User: The target is an anti-sigma factor antagonist from Brumimicrobium: MSFSTQLEIQSSICILFFSGTILTKEKVDETLAIVDHELENGQKKFIIDLKELKQINSSGLNLILRIFTHIRNKGGELFLINANKTVSELFKISKLNTVFNISADKQAAINQLNAPEA

The starting design is a 66-residue minibinder: NSDAEAEKAIDRIATIAAKRFVERFGDPEDEEEEIAEAKEMFRETLKFQGITSVEDARSFMAPFLQ

Folding the sequences together gives this model.
Amino acid sequence: MSFSTQLEIQSSICILFFSGTILTKEKVDETLAIVDHELENGQKKFIIDLKELKQINSSGLNLILRIFTHIRNKGGELFLINANKTVSELFKISKLNTVFNISADKQAAINQLNAPEA
Amino acid sequence: NSDAEAEKAIDRIATIAAKRFVERFGDPEDEEEEIAEAKEMFRETLKFQGITSVEDARSFMAPFLQ
């Protein structure tokens, strides 16, 4: 099953829906272009929804980290939601759980993204 | 040239961790590509955490270095 990314924008929050299990260079470039385009348009608030991602390999983990870095470099924030047990364990094993903001669900991520910085 | 030596040592640590990670969790068909991606991932994670010493890098990656 090919990896794919769909974008939805909800109230100034960019939600990226990941699906599939196989990641190619073309798909990596396409996904980063989507993110970079929204960043150039001034979007600052991002969610990656991992509900349809059954498992992830090193290329997928690296893609999410690159997305995180691109967003942070432009002053934005990224939250991850809906990772299954297998994907969540890979975040822990790879130490990426110490980098990523992981939320219980979409509403929790939205609440955190919309919170004032204090 | 202690900065260059530290960078080489951290690079080796990231390489070892990447190989171990892919051995356990990677796609065997694309092993070399998976190792390269995991190594990049680990180097960027160390950078994000502000880890610049060999000792700290070994400690952070310890589960993969044994």

Where do they meet?

Advisor: The site is mostly helical, spanning the target's N57 to R72 and L90 to V99. All structures and outcomes here are computed, with no experiment to confirm them.

Replacements are in the binder, and the residues they touch are the target's. Each variant is made from the running best, initially the starting design, and compared with it.

User: What do F21I and Q49E do? F21 packs against L61, L90, I93 and S94, and Q49 hydrogen-bonds to T98.

Advisor: They are predicted to be very damaging, leaving no reliable pose. Isoleucine may fill that largely hydrophobic patch poorly, but either replacement could be responsible.

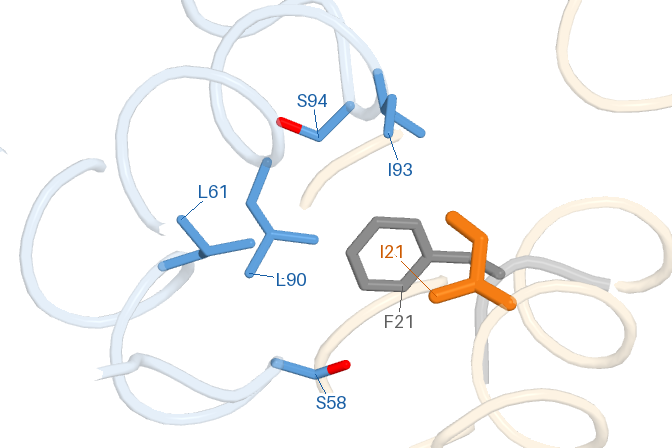
F21I, overlaid on the earlier pose, near L61, L90 and I93, with the old side chain gray, the new orange and target residues blue. These views use one predicted model apiece and draw its polar contacts as dashes; some don't hold up in repeat predictions, and the text doesn't count them.

User: And F21L, T45Q, Q49S and P63E? Besides those F21 and Q49 contacts, T45 grazes L65, K95, L96 and V99, and P63 grazes K95.

Advisor: Binding is predicted to be severely impaired. The binder cannot be placed confidently, and the four effects are inseparable.

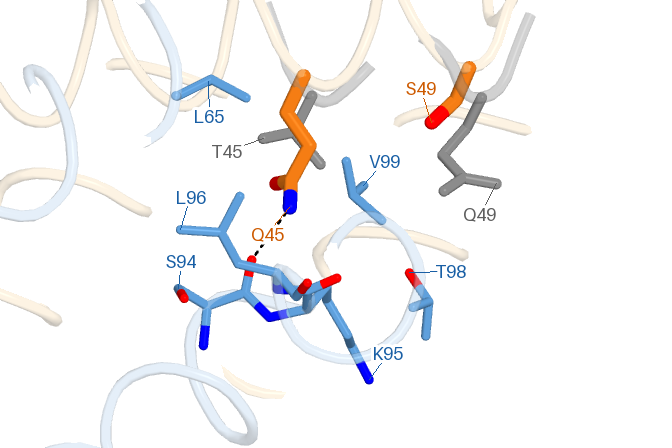
T45Q and Q49S near K95, T98 and V99.

User: What about E40Y and M61D? E40 just reaches N62, and the binder's M61 just reaches K95.

Advisor: The pair is predicted to be damaging. Aspartate might seem a natural partner for K95, but no dependable pose emerges to explain the result.

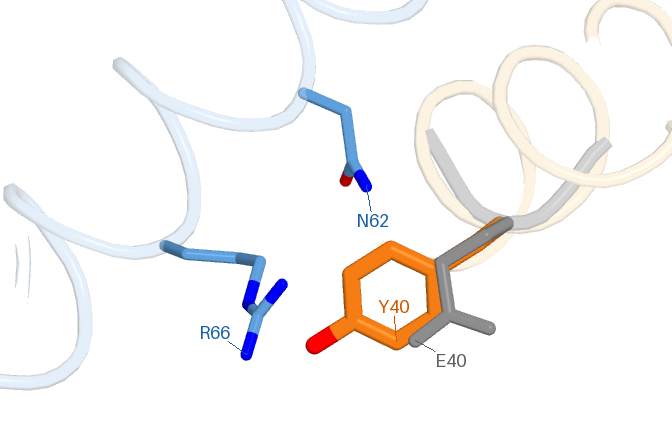
E40Y near N62 and R66.

User: F42 rests on S94, and E44 brushes L65. How do F42M and E44R fare?

Advisor: They are predicted to be tolerated, without displacing the running best. M42 has no lasting contact. R44 packs against L65 and R66, though repulsion from R66 may offset that gain.

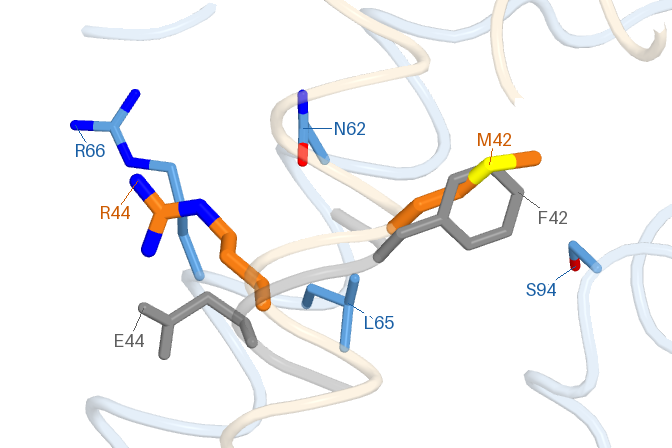
E44R and F42M with N62, L65, R66 and S94.

User: What if E40D and E44T change those light contacts with N62 and L65?

Advisor: This is predicted to improve binding greatly and becomes the running best. D40 packs and hydrogen-bonds with N62, while T44 packs against L65. Shorter side chains probably fit more closely, with threonine's methyl suiting leucine, though neither is assessed alone.

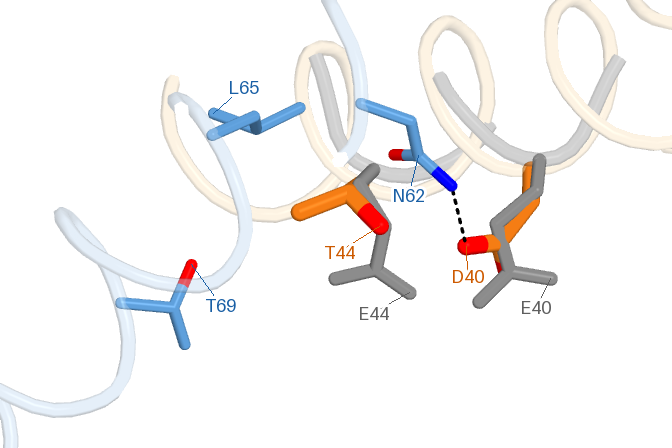
E40D and E44T near N62 and L65.

User: Next, A38Q and T45F? A38 grazes S58, and T45 still skims L65, K95, L96 and V99.

Advisor: The prediction is heavy damage, with no trustworthy pose. Both add bulk where room may be limited.

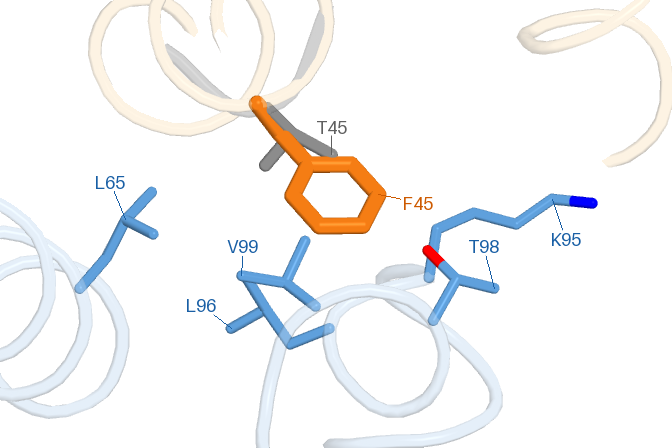
T45F, overlaid on the earlier pose, near K95, L96 and V99.

User: How about E37Q and M41R? E37 packs against S58 and S59 and hydrogen-bonds to N62. M41 lies against L61, N62, L65, S94 and L96.

Advisor: They are predicted to impair binding sharply, and the placement becomes uncertain. Burying arginine's charge among leucines is a plausible cause, although E37Q may contribute.

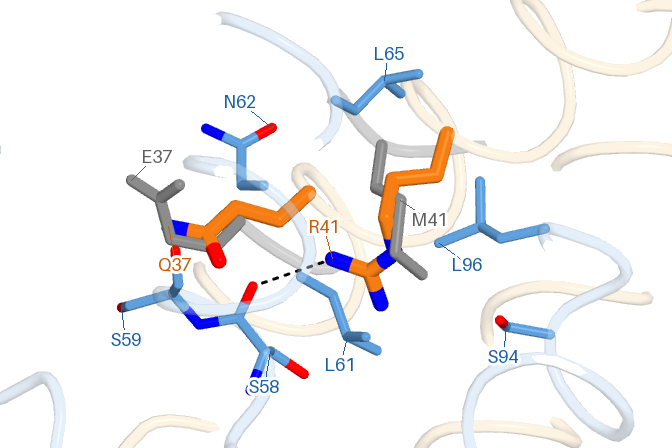
M41R and E37Q with S58, L61, N62 and L96.

User: F21 and E37 still have those contacts. What comes of F21Y and E37D?

Advisor: Together they are predicted to be damaging. Y21 keeps I93 and S94 but loses L61 and L90, perhaps because its hydroxyl suits leucines poorly. D37 hydrogen-bonds to S59 instead of N62, and the binder's T45 gains packing against V99.

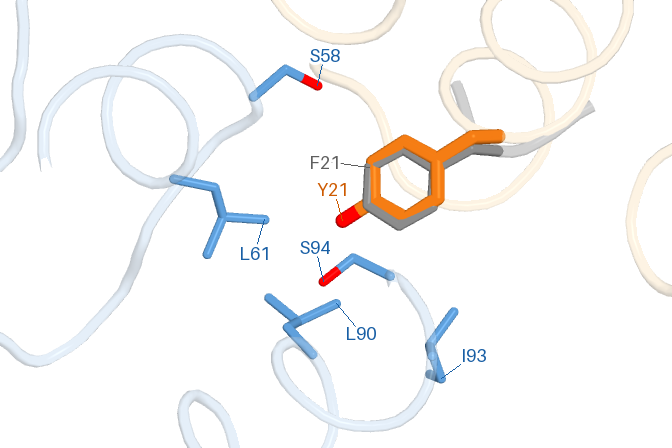
F21Y near L61, L90, I93 and S94.

User: And F21L with A38V, changing the ring on that patch and the methyl beside S58?

Advisor: Predicted binding is badly impaired, and no convincing pose remains. Leucine may underfill the ring's space, or branched valine may crowd S58.

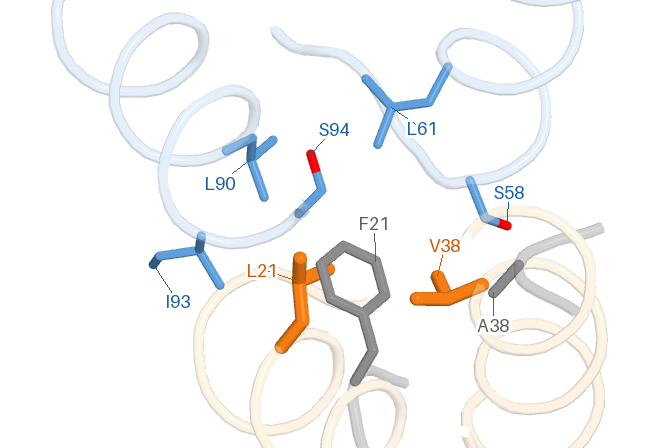
F21L and A38V with S58, L61, L90 and I93.

User: What about T45L and P63E? T45 has its glancing contacts, and P63 now packs against K95.

Advisor: These are predicted to be advantageous, making a new running best. L45 packs against K95 and V99, and E63 forms a salt bridge with K95. Both gains plausibly outweigh the loss of binder M41's contact with S94 and binder Q49's bond to the T98 backbone.

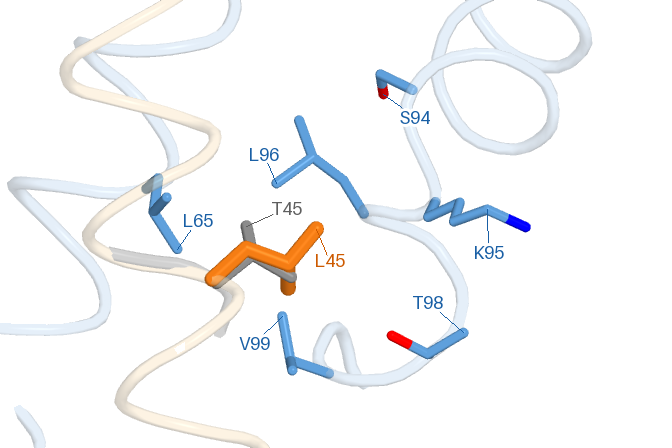
T45L near K95, L96 and V99.

User: How do E37L and F48Q do? E37 still meets S58, S59 and N62, while F48 lies against L65, F68, T69 and R72.

Advisor: They are predicted to be highly damaging, with no credible pose. Leucine amid polar residues and glutamine against a partly hydrophobic surface could both be mismatches.

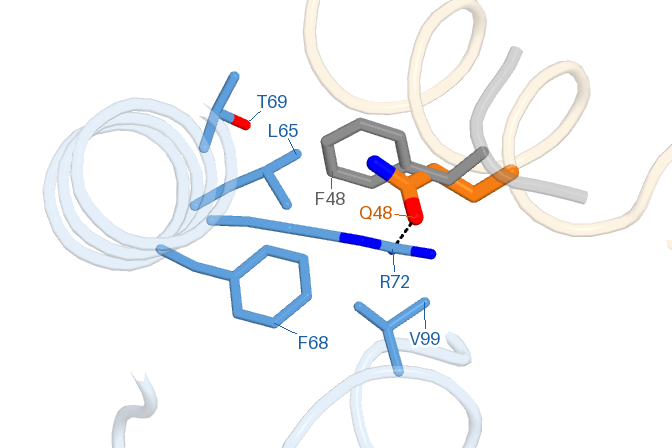
F48Q near L65, F68, T69 and R72.

User: And F42M with Q49T, where F42 touches S94 and Q49 still bonds to T98?

Advisor: This variant is predicted to impair binding greatly. Neither new residue holds a steady contact. F42M appears earlier in a tolerated variant, which casts suspicion on Q49T or the combination, though the background differs.

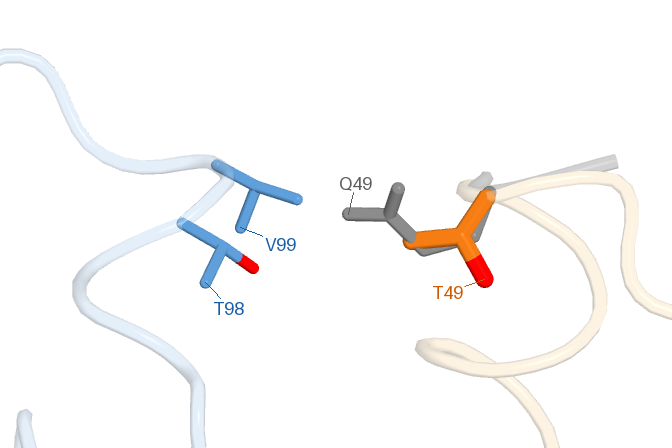
Q49T near T98 and V99.

User: What of E34T, L45F, F60D and M61L? E34 hydrogen-bonds to N57, S58 and S59. The other three pack against K95, with L45 also on V99.

Advisor: Severe damage is predicted, and the pose is unreliable. Threonine may be too short for E34's bonds, but the packing around K95 could also suffer.

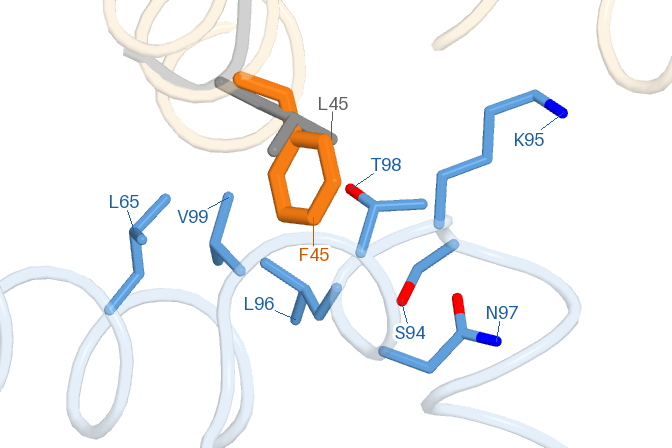
L45F, overlaid on the earlier pose, near K95, L96 and V99.

User: Then D3S, F25Y, E37A and Q49K? D3 has no steady contact, F25 packs against L90 and I93, E37 meets S58, S59 and N62, and Q49 bonds to T98.

Advisor: The set is predicted to improve binding and takes over as the running best. S3 makes no lasting contact, Y25 keeps L90 and I93, and A37 keeps S58 and S59. K49 only brushes T98 and V99, so the hydrogen bonds from positions 37 and 49 appear dispensable here.

The binder's D40 gains packing against N62, while its M41 regains S94 and bonds to N62 through its backbone. Alanine may let the helix settle closer, though its effect is not isolated.

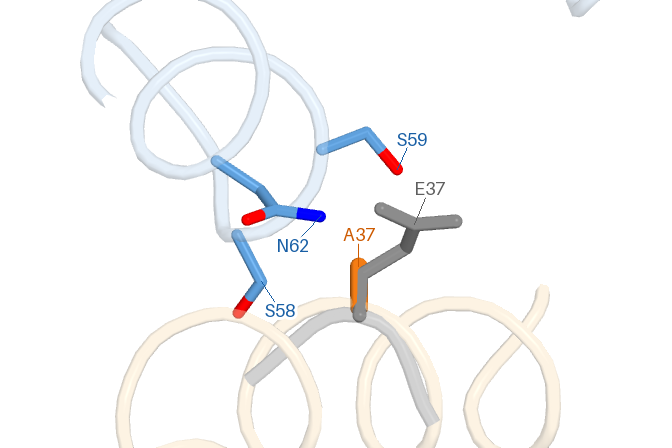
E37A near S58, S59 and N62.

User: What about D27S and F48L? D27 is in a loop without steady contact, and F48 now touches F68, R72 and V99.

Advisor: They are predicted to be advantageous, and the running best adopts both. S27 still has no steady partner, while L48 packs against F68 and T69. Leucine may fit more comfortably, but the contacts do not clearly explain the gain.

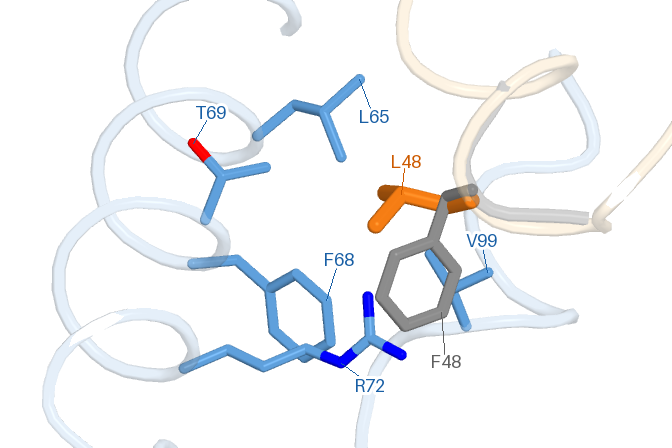
F48L near F68, T69 and R72.

User: And P28G with K47R, where neither old residue steadily touches the target?

Advisor: They are predicted to be tolerated, so the running best stays. Neither new residue makes lasting contact, which probably explains the lack of change.

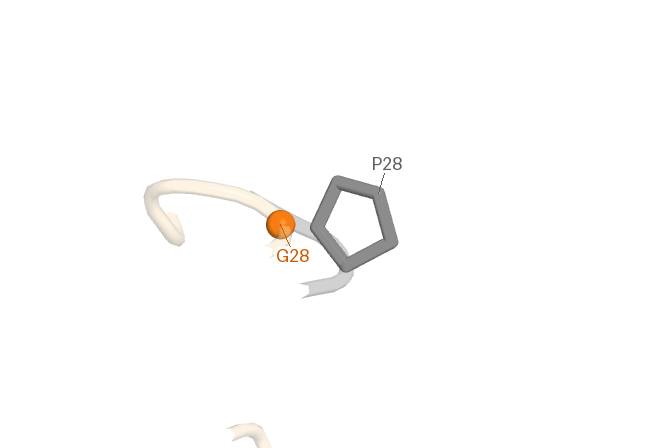
P28G, with no target residue near enough to draw.

User: How about E34L, D40Q, L45F and K49R? E34 bonds to N57, S58 and S59, and D40 to N62. L45 packs against K95, L96 and V99, and K49 grazes T98 and V99.

Advisor: Binding is predicted to be strongly impaired, with no secure pose. Leucine cannot make E34's side-chain hydrogen bonds, and phenylalanine may again be too bulky, but the blame cannot be divided.

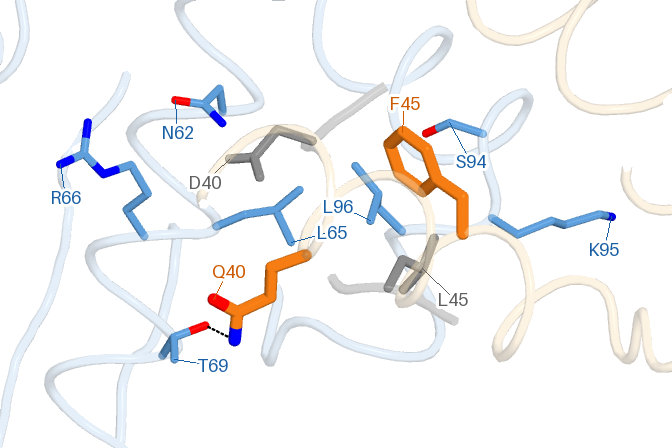
L45F and D40Q with N62, K95 and L96.

User: Which design is best overall?

Advisor: The one carrying D3S, F25Y, D27S, E37A, E40D, E44T, T45L, F48L, Q49K and P63E is predicted to bind far better than the start, with a confidently modelled interface: NSSAEAEKAIDRIATIAAKRFVERYGSPEDEEEEIAAAKDMFRTLLKLKGITSVEDARSFMAEFLQ

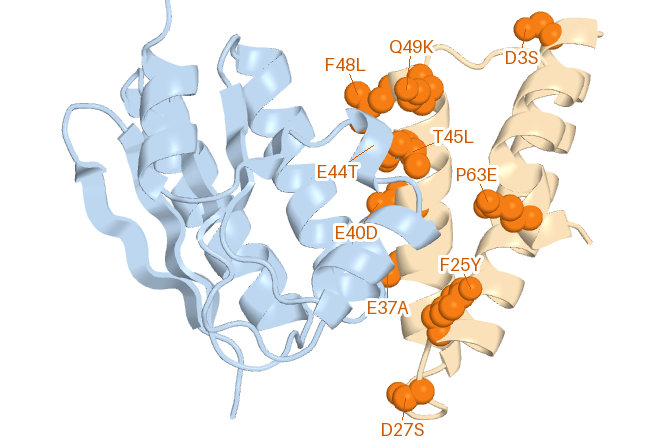
The final complex, with the target pale blue, the binder pale orange and side chains that differ from the start as orange spheres.

User: What does this target want from a binder?

Advisor: The predictions favor a hydrophobic core: binder F21 and Y25 over the target's L90 and I93, F64 on I93, and M41 against L61 and L96. Leucines suit position 45, by V99, and position 48, by F68.

Along the target's N57 to L65, they favor binder E34 hydrogen-bonding to N57, S58 and S59, small residues at 37 and 38, a short acid at 40 for N62, and threonine at 44 against L65. The target's K95 takes packing from binder F60 and M61 and a salt bridge from E63.

They disfavor replacing binder F21 or E34, putting a charge at 41, enlarging A38, or placing phenylalanine at 45. Since replacements always come in groups, each preference remains an inference.